# Fitting a nanobody to an ArsR family regulator

A glutamate on one helix of the target meets an arginine, a phenylalanine and a leucine from the starting nanobody, one from each binding loop. It marks an acid-rich site on an ArsR family transcriptional regulator from Candidatus Bathyarchaeota archaeon.

Target sequence: MNRLDRISKESDFYLLLTLSRGADTRKRILEALLSEAKNRSQIAKELNLNWRTVNRHLQILAEENMVKRSGFGQRTFYKLTPTGEEVIEISAKK

Starting nanobody: QVQLVESGGGLVQAGGSLRLSCAASGRTSSIRRMGWFRQAPGKERDIVAAIFVSSGITYYADSVKGRFTISRDNAKNTVYLQMNSLKPEDTAVYYCNAVLYDAATDELYPSWGQGTQVTVSS

A model of the two together, with the target as the first chain:
């Protein structure tokens, strides 16, 4: 994958966090992961969201390589990837 | 592989100011982000502010915007948190954090300080 393809992909990730439906929720999920890896229940409790909403957004973020799923079954945790970290950085610009 | 040492906490009256410092040592070239988190009794550890090392971009929690300022002295690998207009709800243990990038695994991992207490009396 060349540099121009990566830059185009990163612009799409930025739009996912600012302009699409659920963008605020996905941004809050990424921000919750700034401290440490968390499971779906921890994220849901912290953000006062139902578990299914959190799960749906985490699947979107994982598909876009902004979070990484780790563990098996009920011990699944999510952490930021370098891409997810960069997207938070870009979204924090003034 | 990175050690973080916080200083500057203490007791202060509401409306006052404090400046926290965090010095990083060890393999500091891998640090991608530094910041401050806080934990009040009975609550989760929450982000307060962060600074991204390469870009200098800063991030603030909504509850501290306009009152707190994060800055970094690149030559010293030190970050500062200037805390103005302090409120009793800012009372917490404040933790310095660094996020390191491991190129061999393409993963991020955190490093944490031991924390410094900030108490704001009414």
């Amino acid at each position: 994958m060349n540099r121009l393809d990566r830059i185009s992909k990163e612009s799409d990730f930025y739009l996912l966090l600012t302009l699409s439906r659920g963008a605020d929720t996905r941004k809050r999920i990424l921000e919750a992961l700034l401290s440490e890896a968390k499971n779906r229940s921890q994220i849901a409790k912290e953000l006062n969201l139902n578990w299914r909403t959190v799960n749906r957004h985490l699947q979107i973020l994982a598909e876009e390589n902004m979070v990484k799923r780790s563990g098996f079954g009920q011990r699944t945790f999510y952490k930021l990837t370098p891409t997810g970290e960069e997207v938070i950085e870009i979204s924090a610009k003034k | 592989q990175v050690q973080l040492v916080e200083s500057g906490g203490g007791l202060v009256q509401a409306g006052g100011s404090l400046r926290l410092s965090c010095a990083a040592s060890g393999r500091t070239s891998s640090i991608r982000r530094m910041g401050w988190f806080r934990q009040a009794p009975g609550k989760e550890r929450d982000i307060v502010a962060a600074i991204f090392v390469s870009s200098g971009i800063t991030y603030y929690a909504d509850s501290v915007k306009g009152r707190f300022t994060i800055s970094r002295d690149n030559a010293k690998n030190t970050v500062y948190l200037q805390m103005n207009s302090l409120k009793p709800e800012d009372t917490a243990v404040y933790y310095c954090n660094a996020v390191l990038y491991d190129a061999a695994t393409d993963e991020l991992y955190p490093s944490w300080g031991q924390g410094t207490q900030v108490t704001v009396s009414s």

All structures and outcomes here are computed predictions, not experimental findings. Numbering is sequential along each chain, without an antibody scheme. Substitutions are always in the binder, and each variant is built on and compared with the current lead, initially the starting nanobody.

## 1. Position 106

Q: Asp106, in the CDR3 loop, only grazes target Pro82. What does asparagine in its place do?

A: It is predicted to impair binding severely, leaving no reliable pose. So faint a contact does not explain the loss.

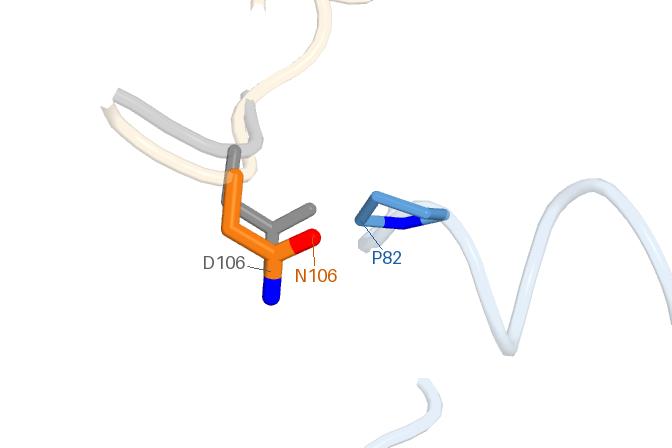
Asparagine (new, orange) replaces Asp106 (old, gray) near target Pro82 (blue). These views use one predicted model apiece and draw its polar contacts as dashes; some don't hold up in repeat predictions, and the text doesn't count them.

## 2. Positions 55, 99 and 103

Q: Ser55 in CDR2 hydrogen-bonds to target Glu89. In CDR3, Val99 brushes target Glu85 and Ala103 has no lasting contact. How do threonine, arginine and proline in their respective places fare?

A: The calculation strongly disfavors them and cannot place the binder confidently. Arginine's bulk or proline's rigidity may disturb CDR3.

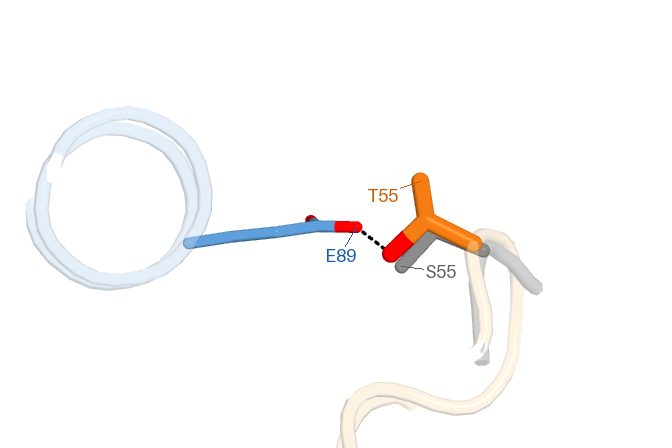
Threonine replaces Ser55 beside target Glu89.

## 3. Position 52

Q: Phe52 in CDR2 rests against target Glu85 and Glu89. What about tyrosine in its place?

A: The modelled interface improves, making this the current lead. Tyrosine keeps both contacts and hydrogen-bonds to Glu85, while binder Arg32 gains a salt bridge to Glu89. A ring carrying a donor probably suits these acidic neighbors.

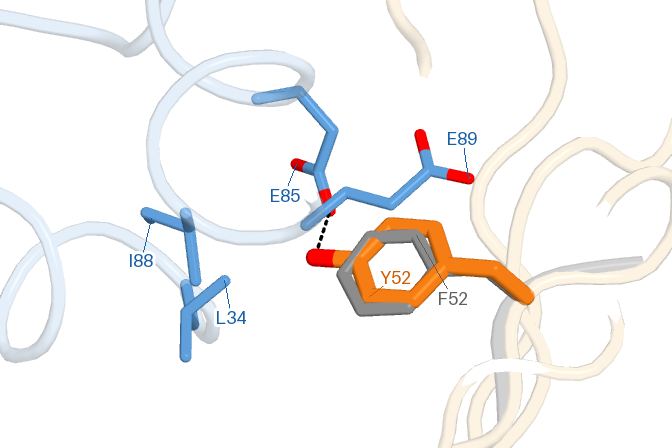
Tyrosine replaces Phe52 near target Glu85 and Glu89.

## 4. Positions 55, 59 and 107

Q: Ser55 and Tyr59 hydrogen-bond to target Glu89 and Glu31 respectively, and Glu107 pairs with target Lys68 and Lys79. What follows from aspartate in place of Ser55 and lysine in place of the other two?

A: This is a far poorer predicted binder, with no dependable pose. Like charges may repel at 55 and 107, though neither substitution is tested alone.

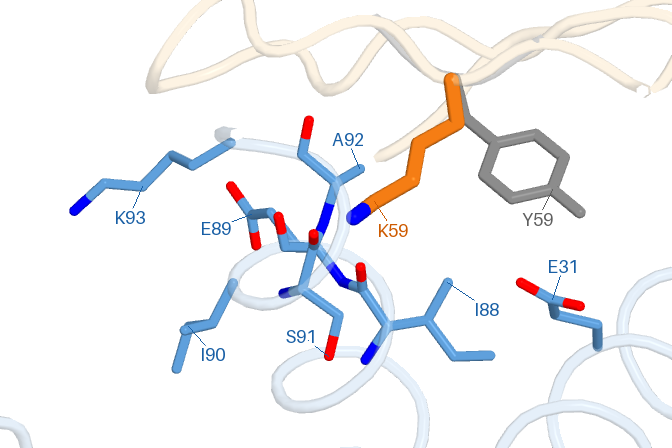
Lysine replaces Tyr59 near target Glu31 and Ala92, overlaid on the earlier pose.

## 5. Positions 57, 59 and 110

Q: Ile57 lies against target Glu89, Ala92 and Lys93, Tyr59 meets Glu31 and Ala92, and Pro110 skims Ser35. How do leucine, lysine and tyrosine in their respective places compare?

A: They are predicted to destabilize the complex, although Lys59 forms a salt bridge with Glu31 and Tyr110 hydrogen-bonds to the backbone of target Leu33. Lost packing may outweigh these gains: positions 57 and 59 leave Ala92, and binder Ile47 leaves target Leu34.

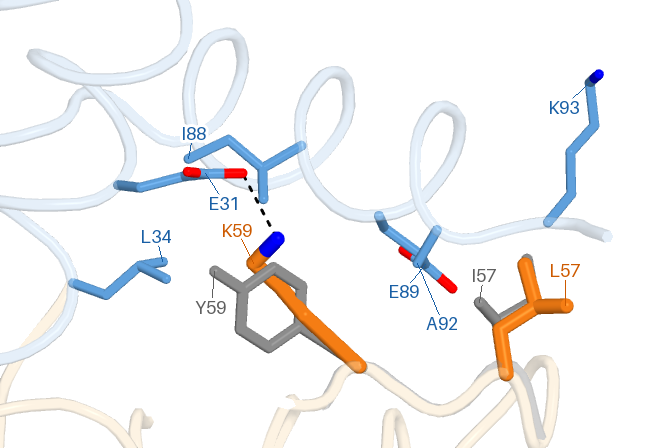
Lysine and leucine replace Tyr59 and Ile57 near target Glu31 and Ala92.

## 6. Positions 55, 57 and 108

Q: Ser55 and Ile57 both meet target Glu89, while Leu108 nestles against target Thr81, Pro82 and Glu85. What if glycine, phenylalanine and glutamine take their respective places?

A: The modelled interface deteriorates sharply, and the pose becomes uncertain. Losing serine's hydroxyl while altering two hydrophobic contacts may be too much.

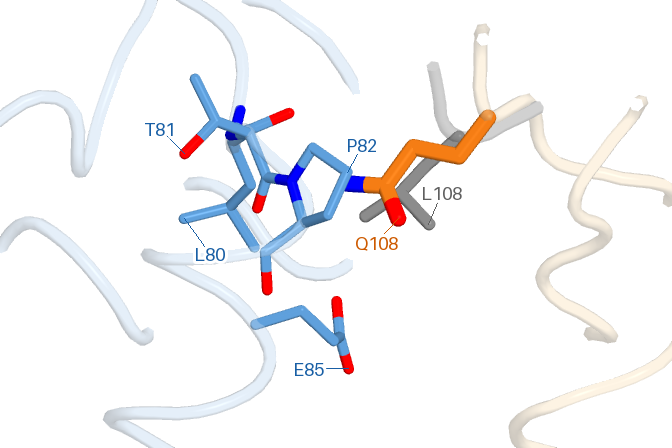
Glutamine replaces Leu108 near target Thr81 and Pro82, overlaid on the earlier pose.

## 7. Positions 52, 54 and 108

Q: Tyr52 hydrogen-bonds to target Glu85, Ser54 has no regular partner, and Leu108 touches target Thr81, Pro82 and Glu85. What do tryptophan, glycine and asparagine do in their respective places?

A: They make a better predicted binder, and all three carry forward. Trp52 keeps the hydrogen bond and reaches target Ile88. Asn108 retains a backbone bond to target Lys79 but packs only against Pro82. Binder Tyr59 trades its Glu31 hydrogen bond for contact with target Leu34. The larger ring may help, but its effect is not isolated.

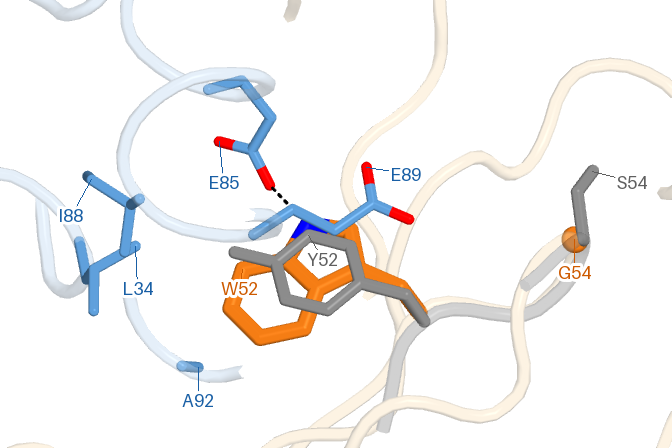
Tryptophan and glycine replace Tyr52 and Ser54 near target Glu85 and Ile88.

## 8. Positions 55, 58 and 59

Q: Ser55 bonds to target Glu89, Thr58 grazes Ala92, and Tyr59 covers Glu31, Leu34 and Ala92. How do aspartate, methionine and glutamate fare in their respective places?

A: They are heavily disfavored by the calculation, and no convincing pose emerges. The new acids probably repel Glu89 and Glu31.

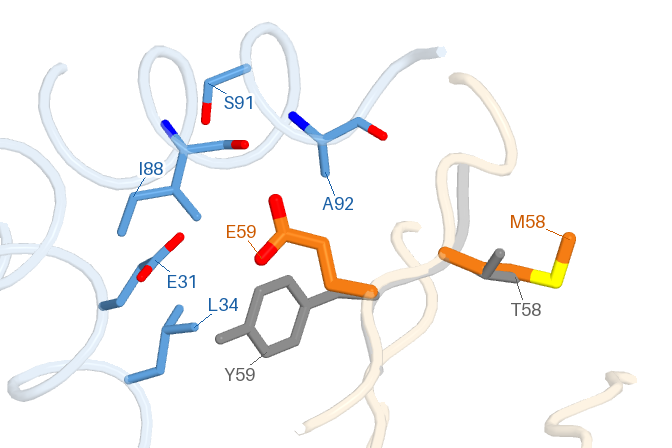
Glutamate and methionine replace Tyr59 and Thr58 near target Glu31 and Ala92, overlaid on the earlier pose.

## 9. Position 57

Q: Ile57 contacts target Glu89, Ala92 and Lys93. What happens with tyrosine in its place?

A: Predicted binding is about the same, so isoleucine stays. Tyrosine reaches the same residues while binder Tyr59 loses Ala92, suggesting that extra bulk adds little.

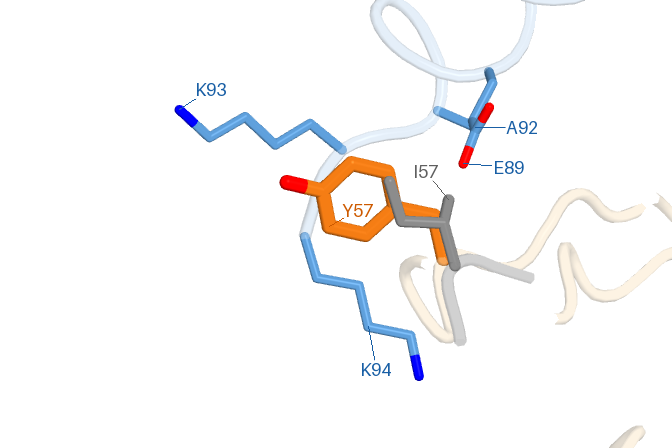
Tyrosine replaces Ile57 beside target Glu89, Ala92 and Lys93.

## 10. Positions 33, 55 and 57

Q: Arg33 in CDR1 forms a salt bridge with target Glu85 and hydrogen-bonds to the backbone of Leu34. Ser55 and Ile57 meet target Glu89. What about glutamate, aspartate and threonine in their respective places?

A: The set is predicted to destabilize the complex greatly, with no settled pose. Acids facing Glu85 and Glu89 plausibly turn attraction into repulsion.

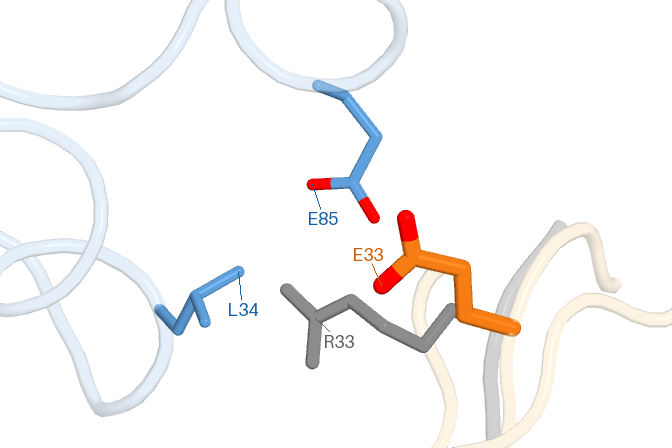
Glutamate replaces Arg33 near target Leu34 and Glu85, overlaid on the earlier pose.

## 11. Positions 33, 58 and 107

Q: Arg33 holds target Leu34 and Glu85, Thr58 skims Ala92, and Glu107 pairs with Lys68 and Lys79. How do lysine, methionine and aspartate in their respective places compare?

A: The result is a poorer predicted binder. The salt bridges survive and Met58 stays peripheral, but Lys33 loses Leu34, and binder Trp52 loses its bond to Glu85. Arginine's branched tip may supply more than charge.

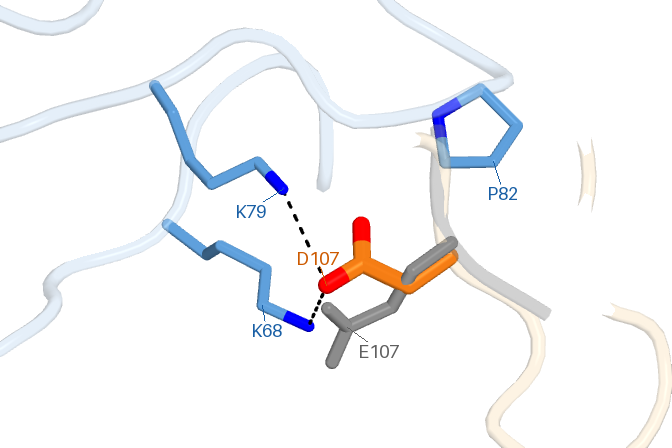
Aspartate replaces Glu107 near target Lys68 and Lys79.

## 12. Positions 33, 59 and 107

Q: Arg33 and Tyr59 share target Leu34, and Glu107 bridges target Lys68 and Lys79. What follows from proline, tryptophan and glutamine in their respective places?

A: The modelled interface deteriorates badly, leaving no trustworthy pose. Removing salt bridges from two loops is a likely cause.

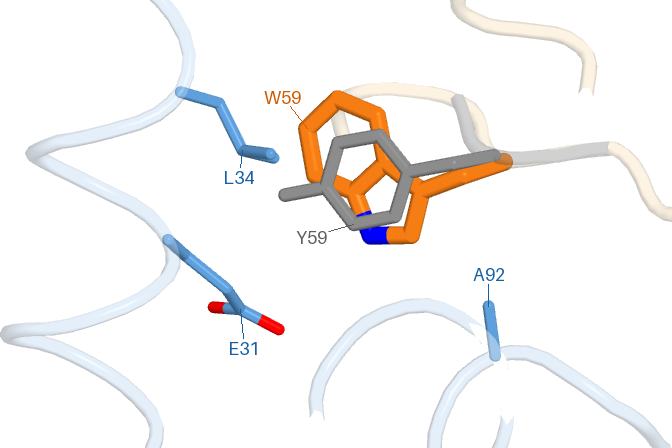
Tryptophan replaces Tyr59 near target Glu31 and Leu34, overlaid on the earlier pose.

## 13. Position 108

Q: Asn108 touches target Pro82 and makes a backbone bond to Lys79. What does methionine in its place do?

A: The calculation is essentially indifferent, and the current lead stands. Methionine adds contact with target Glu85, perhaps offset by binder Tyr59 leaving target Leu34.

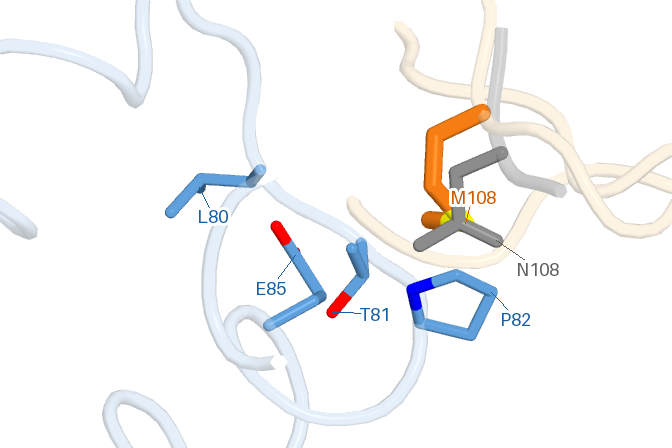
Methionine replaces Asn108 near target Pro82 and Glu85.

## 14. Positions 33, 55 and 58

Q: Arg33 engages target Leu34 and Glu85, Ser55 bonds to Glu89, and Thr58 brushes Ala92. What if histidine, asparagine and tryptophan take their respective places?

A: They are predicted to impair binding greatly, and the pose is unresolved. Histidine, shorter and mostly neutral, may be unable to do arginine's job.

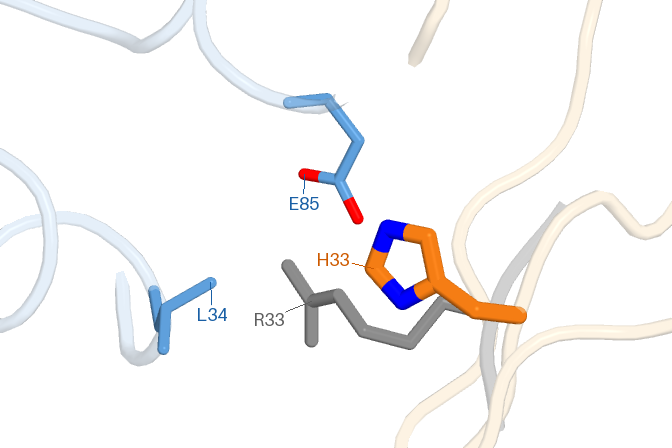
Histidine replaces Arg33 near target Leu34 and Glu85, overlaid on the earlier pose.

## 15. Positions 55, 59 and 108

Q: Ser55 bonds to target Glu89, Tyr59 covers Glu31, Leu34 and Ala92, and Asn108 touches Pro82. How do threonine, lysine and leucine fare in their respective places?

A: Together they are predicted to stabilize the complex, giving a new current lead. Thr55 keeps the hydrogen bond, Lys59 forms a salt bridge with Glu31, and Leu108 spreads over target Leu80, Thr81, Pro82 and Glu85. Charge pairing and packing may both contribute. Thr55 and Lys59 also appear in disfavored variants, so context seems to matter.

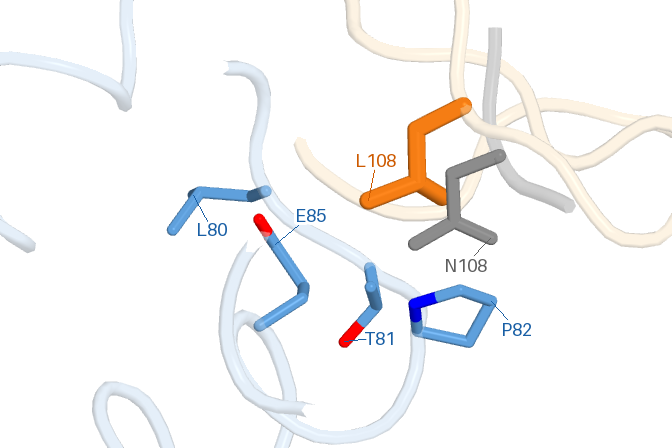
Leucine replaces Asn108 near target Leu80, Thr81 and Pro82.

## 16. Positions 33, 57 and 108

Q: Arg33 and Leu108 both meet target Glu85, and Ile57 lies along Glu89, Ala92 and Lys93. What about valine in place of Arg33, alanine in place of Ile57 and glutamate in place of Leu108?

A: The calculation strongly disfavors this variant and finds no credible pose. The smaller side chains probably shed contacts, while the new acid may repel Glu85.

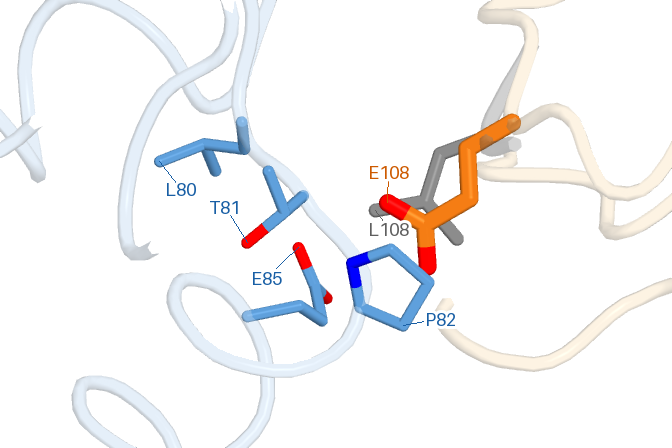
Glutamate replaces Leu108 near target Pro82 and Glu85, overlaid on the earlier pose.

## 17. Position 108

Q: Leu108 covers target Leu80, Thr81, Pro82 and Glu85. What does asparagine in its place do alone?

A: The modelled interface deteriorates, so leucine stays. Asparagine keeps the backbone bond but packs only against Pro82, and a new salt bridge from binder Arg32 to target Glu86 apparently cannot compensate. Variant 7 may therefore be favored despite its asparagine.

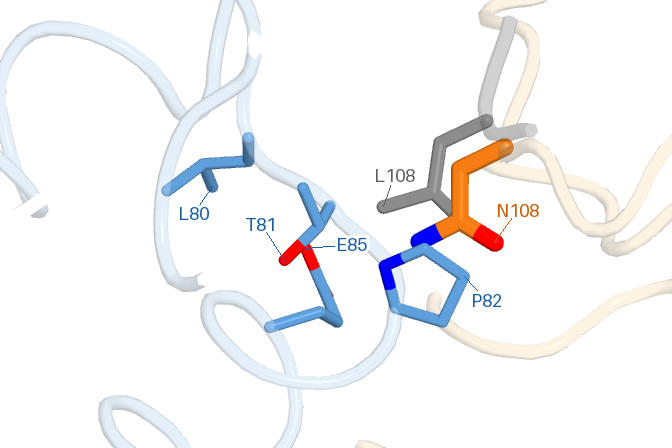
Asparagine replaces Leu108 near target Thr81, Pro82 and Glu85.

## What this target wants

Variant 15 is the best overall, a far better predicted binder than the start, with a confidently modelled interface. Its net changes are Trp52, Gly54, Thr55 and Lys59.

Final sequence: QVQLVESGGGLVQAGGSLRLSCAASGRTSSIRRMGWFRQAPGKERDIVAAIWVGTGITKYADSVKGRFTISRDNAKNTVYLQMNSLKPEDTAVYYCNAVLYDAATDELYPSWGQGTQVTVSS

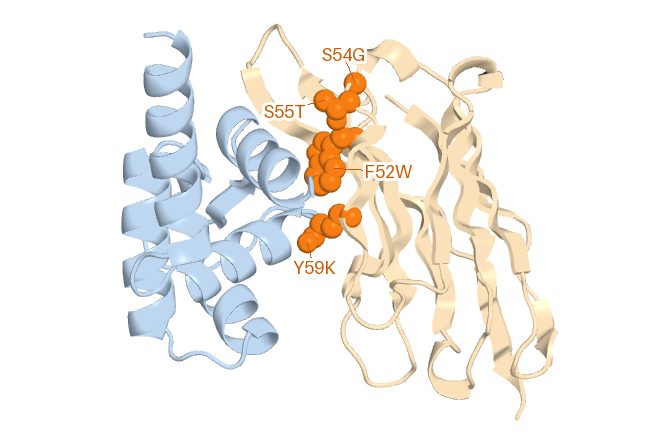
The final complex shows the target in pale blue and the binder in pale orange, with side chains that differ from the start as orange spheres.

The predictions favor positive charges and hydrogen-bond donors facing the target's glutamates: Arg33 and a donor-bearing ring at 52 for Glu85, Arg32 and a small hydroxyl at 55 for Glu89, and, in the right context, Lys59 for Glu31. Target Lys68 and Lys79 call for an acid at 107.

For packing, they favor leucine at 108, with isoleucine or tyrosine at 57. Binder Tyr101 covers target Pro82, and framework Phe37 and Trp112 rest against target Ser35.

They disfavor asparagine at 106 and, in the final design, at 108. Every variant that replaces Arg33 or puts an acid at 55, 59 or 108 is also a poorer predicted binder, although those substitutions always come with others.